The target, a DUF7674 domain-containing protein from Brevibacillus, had this sequence: MNYDNVTTRLLTVVPQIRPHYEKEMEWLEEELPHVLFGIMVVPFIIKNLEENKPLDVMFNFIEEMSLSSDERIQELVVVSIIESLIVEREIIHHAKSSMGKRTRELCDDIEREFGY

The starting binder, a 126-residue nanobody, had this one: EVQLVESGGGLVQAGDSLRLSCTASGRTSSILYTAWFRQAPGKEREFVSVISLISGFTDYADSVRGRFSISADSAKNTVYLQMNSLKPEDTAVYYCAVNRWQGGSDIYDPEDYDHWGQGTQVTVSS

Residues are numbered sequentially along each chain, without an antibody numbering scheme. The structures and outcomes that follow are a model's predictions, unverified by experiment.

The site was mostly helical, taking in the target's R9, V13, D56, F59, N60, E63, E64, L67, S97, S98, K101 and R104, with M1, M99 and G100 in loops. In the binder's CDR1, Y33 hydrogen-bonded to target N60 and E64. In CDR2, S55 made a backbone hydrogen bond to target R9 and also bonded to E64, against which the binder's F57 rested.

In CDR3, W101 lay across target D56, N60, E63 and G100. Binder G104 and S105 paired backbone to backbone with target M99 and K101, respectively. Binder D106 formed a salt bridge with that lysine, while I107 and Y108 covered target L67. This design was the first lead, and each trial was built on the best design up to that point.

The first trial made the mutant S55D+F57I+G103A, and predicted target binding diminished. The model could not place this binder reliably, so there were no new contacts to read. In CDR2, S55D put a negative charge where a hydroxyl had bonded to the target's acidic E64, and F57I removed the ring beside it. Charge repulsion was a plausible cause, though the three mutations could not be separated.

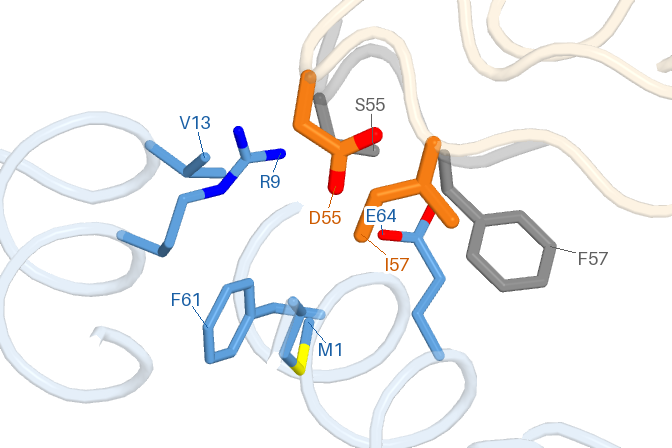
S55D and F57I laid onto the lead's pose, with old side chains in gray, new ones in orange, and target M1, R9, V13, F61 and E64 in blue. Each close-up shows one of several predicted models, with close polar atoms joined by dashes; the description keeps to bonds found in a majority of the models.

In the R100L+Q102F+G103S variant, the modelled bond with the target was weaker than in the current lead, and no dependable pose emerged. Binder R100 and Q102 had made no lasting target contact, and G103 had only grazed the surface. The contacts therefore offered no explanation, although such residues can matter by shaping CDR3.

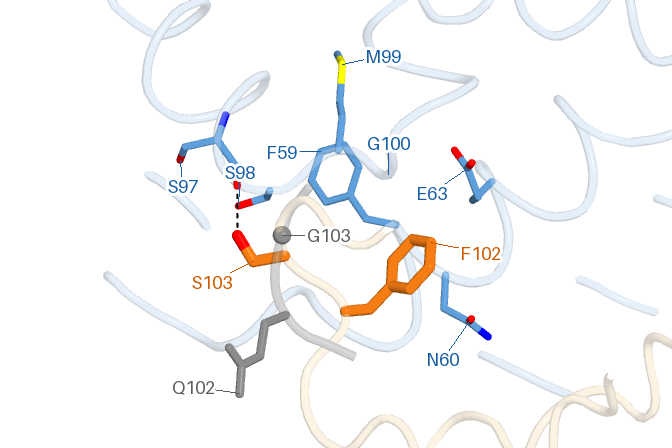
Q102F and G103S near target F59, N60, E63 and S97 to G100.

What Y33F+F57E+D106E produced was weaker predicted binding, again without a trustworthy pose. Y33F deleted the hydroxyl suited to bonding with target N60 and E64, F57E brought an acid up to E64, and D106E lengthened the partner of target K101. Any of these could have contributed.

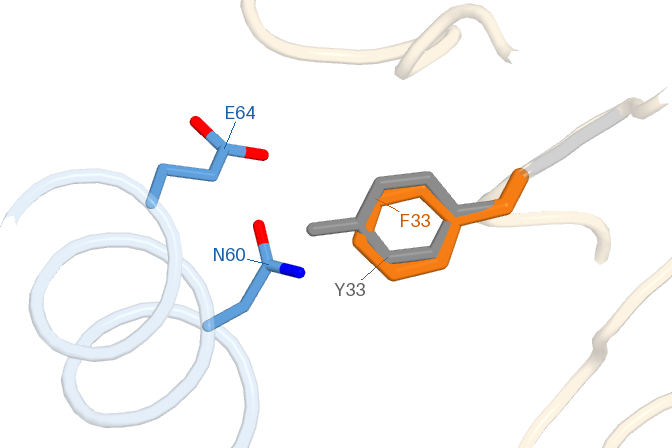
Y33F laid onto the lead's pose, beside target N60 and E64.

The computed outcome for I54H+F57Y+S105T, set against the current lead, was roughly a wash. Binder H54 skimmed target V13 as isoleucine had, Y57 kept a ring against target E64, and T105 preserved the backbone bond to target K101, which needs no particular side chain. Binder W101 also reached target F59. The main interactions survived, apparently with little added, and the lead was unchanged.

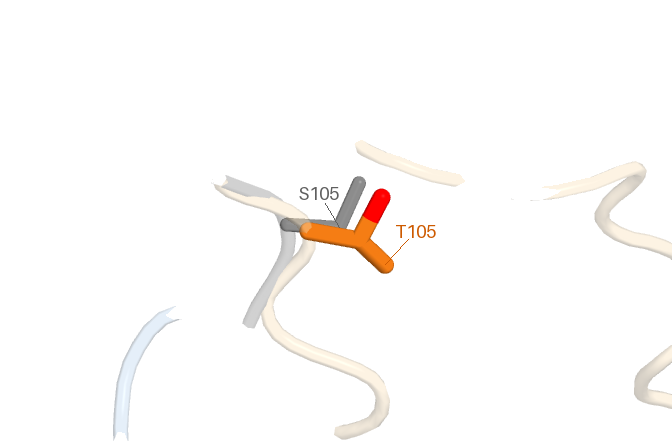
S105T, with no target residue near enough to be drawn.

With G103S swapped in alone, the binder was expected to bind much like the current lead. The new CDR3 serine hydrogen-bonded to the backbone of target S97. An exposed hydrogen bond often just replaces one to water, which may be why it brought no clear gain. The mutation was not kept.

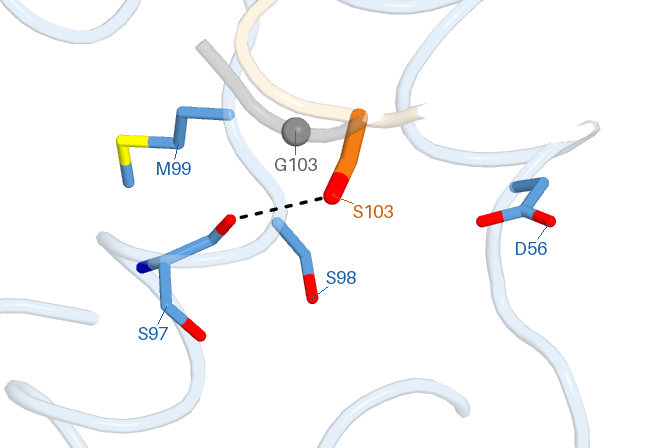
G103S beside target D56, S97, S98 and M99.

The next mutant was I54V, and predicted binding was essentially preserved. In CDR2, the smaller valine settled against target V13, which isoleucine had only brushed, but binder I107 lost its contact with target L67. These hydrophobic changes may have offset each other, and the starting design remained the lead.

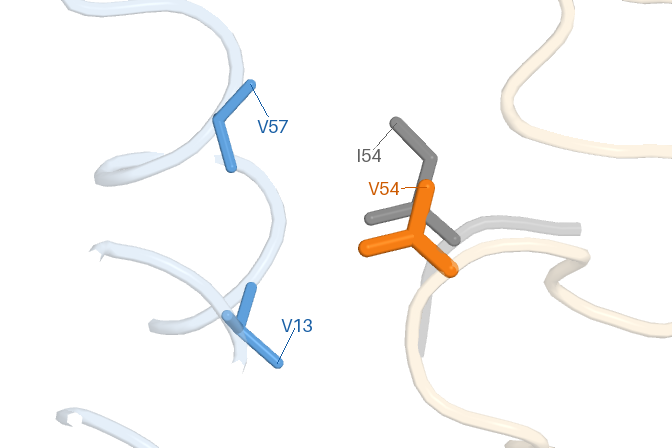
I54V with target V13 and V57.

In the Y33R+S55R+Y108N variant, the computed bond was weaker than in the current lead, and the binder's placement was uncertain. Arginine might seem a natural partner for target E64, but both new arginines replaced residues already bonded to it, and R55 would also have been near the target's positive R9. Y108N meanwhile took the ring away from target L67. Crowding, repulsion and lost hydrophobic cover were all possible causes.

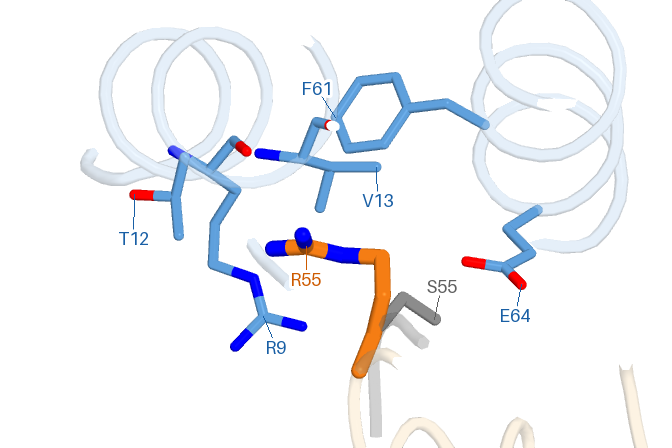
S55R laid onto the lead's pose, among target R9, T12, V13, F61 and E64.

What F57W+N99L+G103P produced was tighter predicted binding. The larger ring of binder W57 kept its contact with target E64 and extended to L67. In CDR3, P103 sat against target S97 and S98, where glycine had hardly reached, while L99, like the asparagine before it, made no persistent contact. Binder Y33 also came to lean on target E64. Broader packing and a loop stiffened by proline could both have helped, and this variant became the current lead.

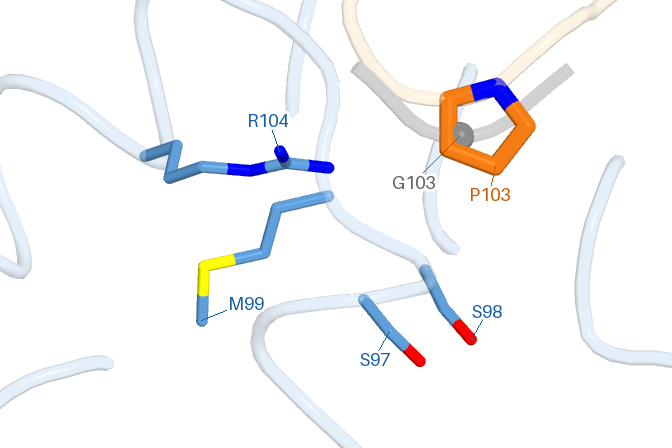
G103P beside target S97, S98, M99 and R104.

The modelled outcome for Q102S, compared with the current lead, was a gain. Neither glutamine nor serine held a contact from this CDR3 position, and some packing elsewhere actually disappeared: binder Y33 against target N60, W101 against target D56, and P103 against target S97. The contacts did not explain the improvement; perhaps the smaller side chain suited the loop's shape. Q102S was carried forward.

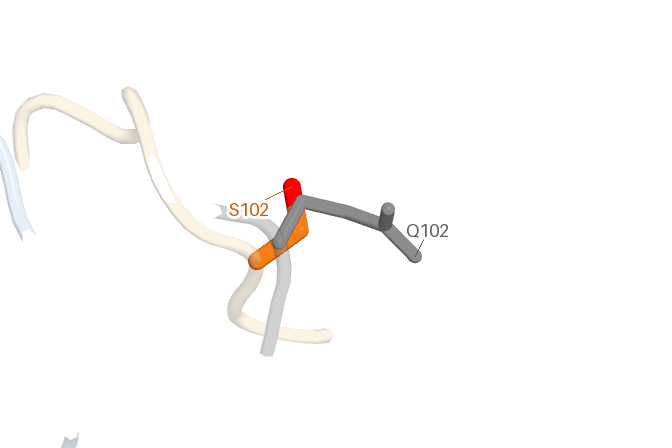
Q102S, with no target residue within drawing range.

With L32T+G56L+G104W swapped in, the nanobody was predicted to be a far stronger binder. Yet each new side chain touched the target only lightly. In CDR1, T32 eased away from target N60, against which leucine had rested. In CDR2, L56 skimmed target R9 as glycine had. In CDR3, W104 brushed target S97 and R104, where glycine by then had no lasting contact.

Binder P103 also gained a backbone hydrogen bond to target R104. Replacing two flexible glycines may have steadied the loops, but no single mutation could be credited. All three entered the current lead.

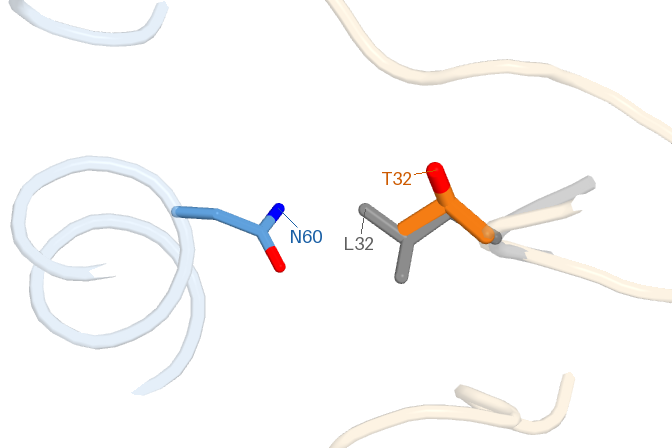
L32T next to target N60.

For the mutant Y33F+L56F+Y108M, computed target binding diminished. Binder F33 lay against target N60 and E64 but, lacking a hydroxyl, bonded to neither. Binder M108 did not maintain the tyrosine's contact with target L67, and F56 stayed as marginal to target R9 as leucine had been. The lost hydrogen bonds and lost cover were the likeliest causes.

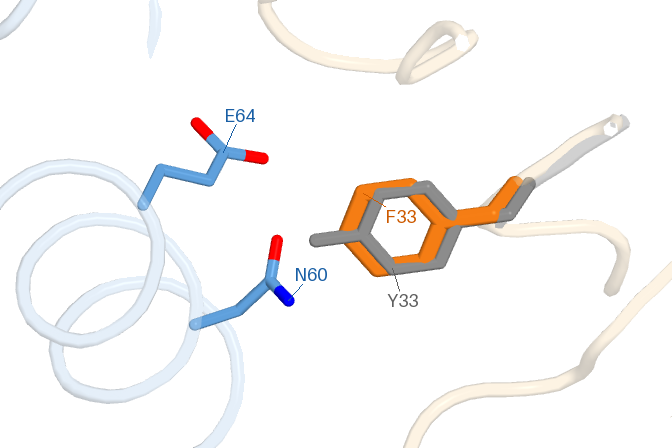
Y33F with target N60 and E64.

In the Y33F+I54D+L56V variant, the predicted bond was far weaker than in the current lead, with no reliable pose. Besides removing the Y33 hydroxyl again, it put a charge near the target's hydrophobic V13 and a β-branched residue into CDR2 at position 56. Histidine and valine had been tolerated at binder position 54, so any difficulty there may have come from the charge.

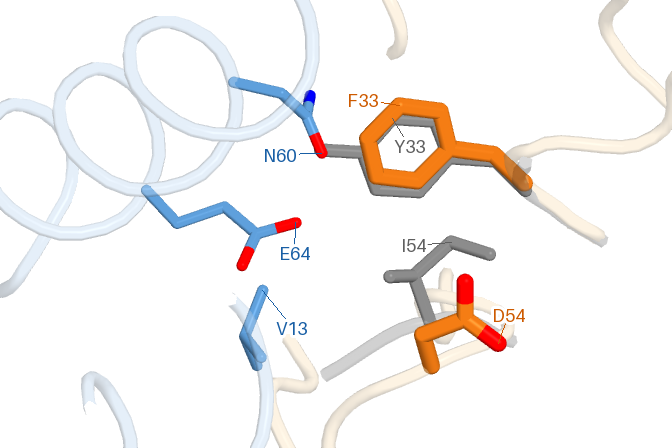
Y33F and I54D laid onto the lead's pose, with target V13, N60 and E64.

What W57E+P103L+W104S produced was much weaker modelled binding, and the complex could not be placed with confidence. Binder W57 had by now spanned target M1, E64 and L67; glutamate exchanged that broad surface for a charge like that of E64. CDR3 also lost the proline that met target S98 and R104, along with the neighboring tryptophan. The damage could have come from either loop.

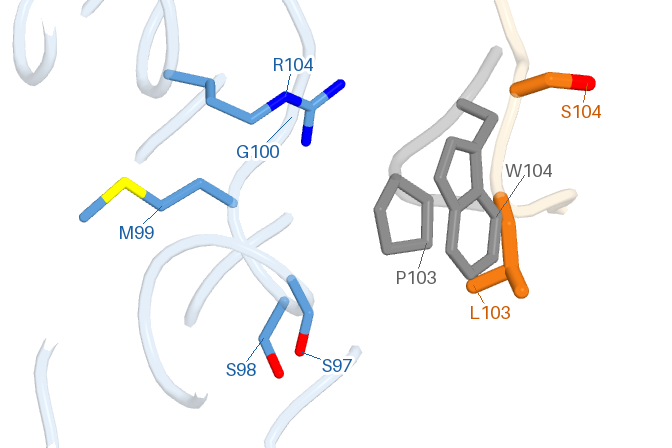
P103L and W104S laid onto the lead's pose, near target S97 to G100 and R104.

The predicted outcome for S52Y+P103I+S105I, relative to the current lead, was a large loss, and the pose was unresolved. Binder S52 in CDR2 had been hydrogen-bonding to target E64, and tyrosine was probably too long to do so from the same place. In CDR3, bulky isoleucines replaced the proline and a serine that only grazed target K101, possibly distorting the loop.

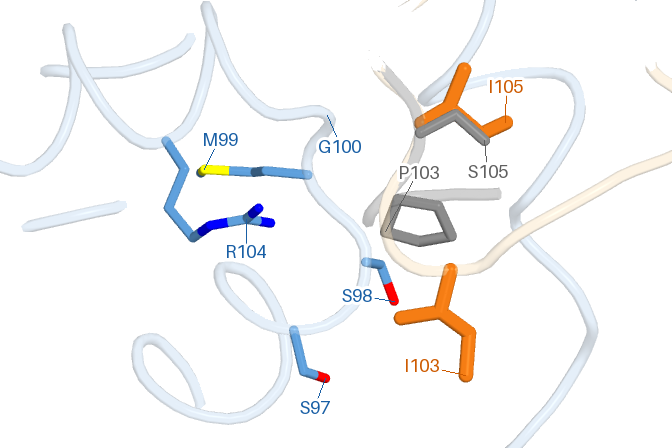
P103I and S105I laid onto the lead's pose, near target S97 to G100 and R104.

With T32F+L56G+W57F swapped in, the nanobody was expected to be a weaker binder. Its F32 pressed more fully on target N60 than threonine had, but G56 lost the light touch on target R9, and F57 kept target E64 and L67 while giving up M1. Returning these two CDR2 positions to their starting residues may have cost both reach and rigidity, although T32F could also have been unfavorable.

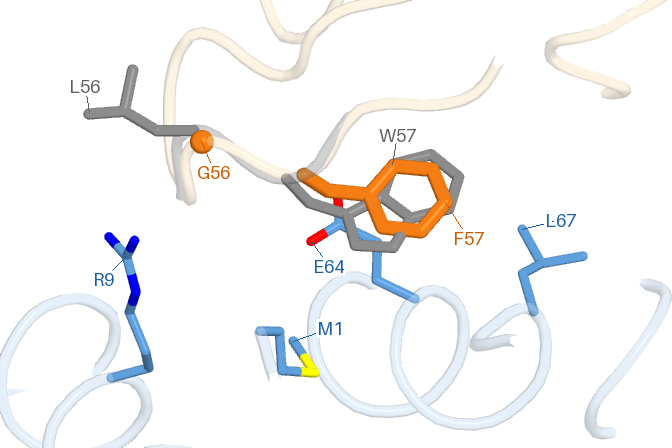
W57F and L56G with target M1, R9, E64 and L67.

For the mutant Y33A+L56I+Y108G, predicted binding diminished sharply, leaving no credible pose. Alongside a modest CDR2 change near target R9, it stripped away both the tyrosine bonded to target N60 and E64 and the one covering target L67. Alanine and glycine were presumably too small to replace them.

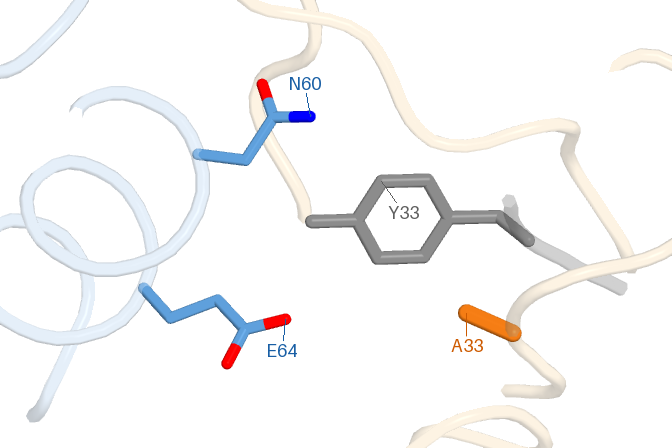
Y33A laid onto the lead's pose, facing target N60 and E64.

In the L56V+I107G+Y108F variant, the computed bond was far weaker than in the current lead, and the model settled on no firm pose. Binder L56 and I107 had only brushed target R9 and L67, respectively, and F108 retained a ring, so the old contacts explained little. Glycine may have loosened CDR3, or the valine or the missing hydroxyl may have mattered.

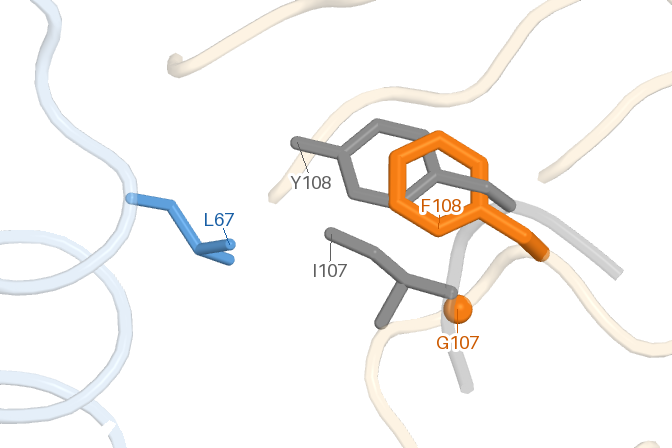
Y108F and I107G laid onto the lead's pose, beside target L67.

What Y108W produced on its own was weaker predicted binding. Tryptophan still lay against target L67, and binder I54 moved onto target V13, but the salt bridge from binder D106 to target K101 was lost. The larger ring may have shifted CDR3 enough to break that pair. The current lead stood.

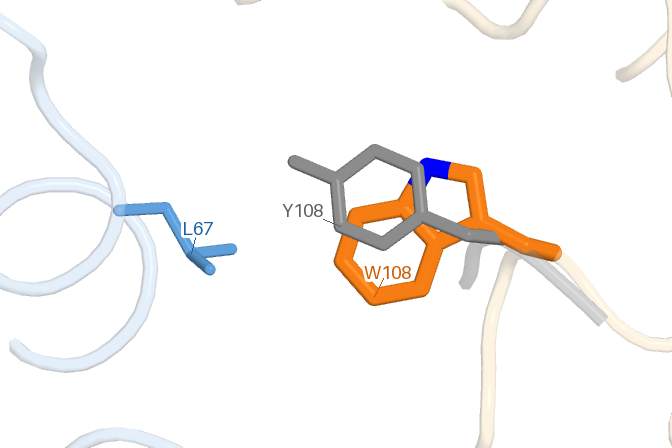
Y108W against target L67.

The best design overall carried L32T+G56L+F57W+N99L+Q102S+G103P+G104W. It had a confidently modelled interface and was predicted to bind far better than the start. Its sequence was: EVQLVESGGGLVQAGDSLRLSCTASGRTSSITYTAWFRQAPGKEREFVSVISLISLWTDYADSVRGRFSISADSAKNTVYLQMNSLKPEDTAVYYCAVLRWSPWSDIYDPEDYDHWGQGTQVTVSS

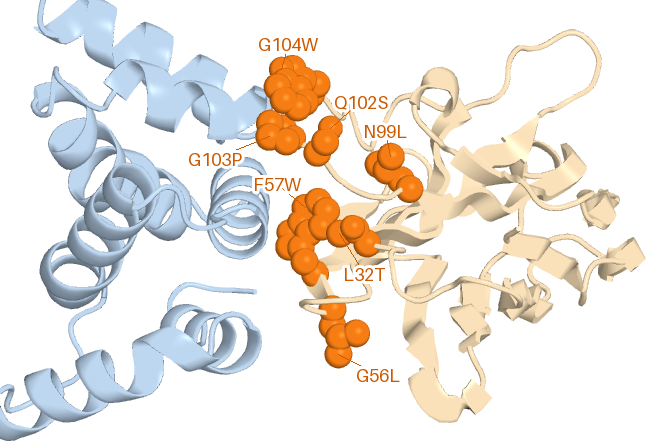
The whole final complex, with the target in pale blue, the binder in pale orange and the side chains that differ from the start as orange spheres.

For this target, the predictions favored neutral hydroxyls around its E64: binder Y33, which also bonded to target N60, and the small S52 and S55, the latter reaching target R9 through a backbone bond. They favored broad aromatic surfaces alongside, with binder W57 over target M1, E64 and L67, W101 over target F59, N60, E63 and G100, and Y108 on target L67. CDR3 fared best with serine at 102, proline at 103 against target S98 and R104, and D106 paired with target K101. Binder T32, L56 and W104 were favored as a group despite their light contacts.

The predictions argued against enlarging binder Y108 to tryptophan. More tentatively, since these changes came in combinations, they disfavored acids at binder positions 54, 55 and 57, bulky replacements for S52 or S55, and giving up Y33, P103 or the hydrophobic cover over target L67.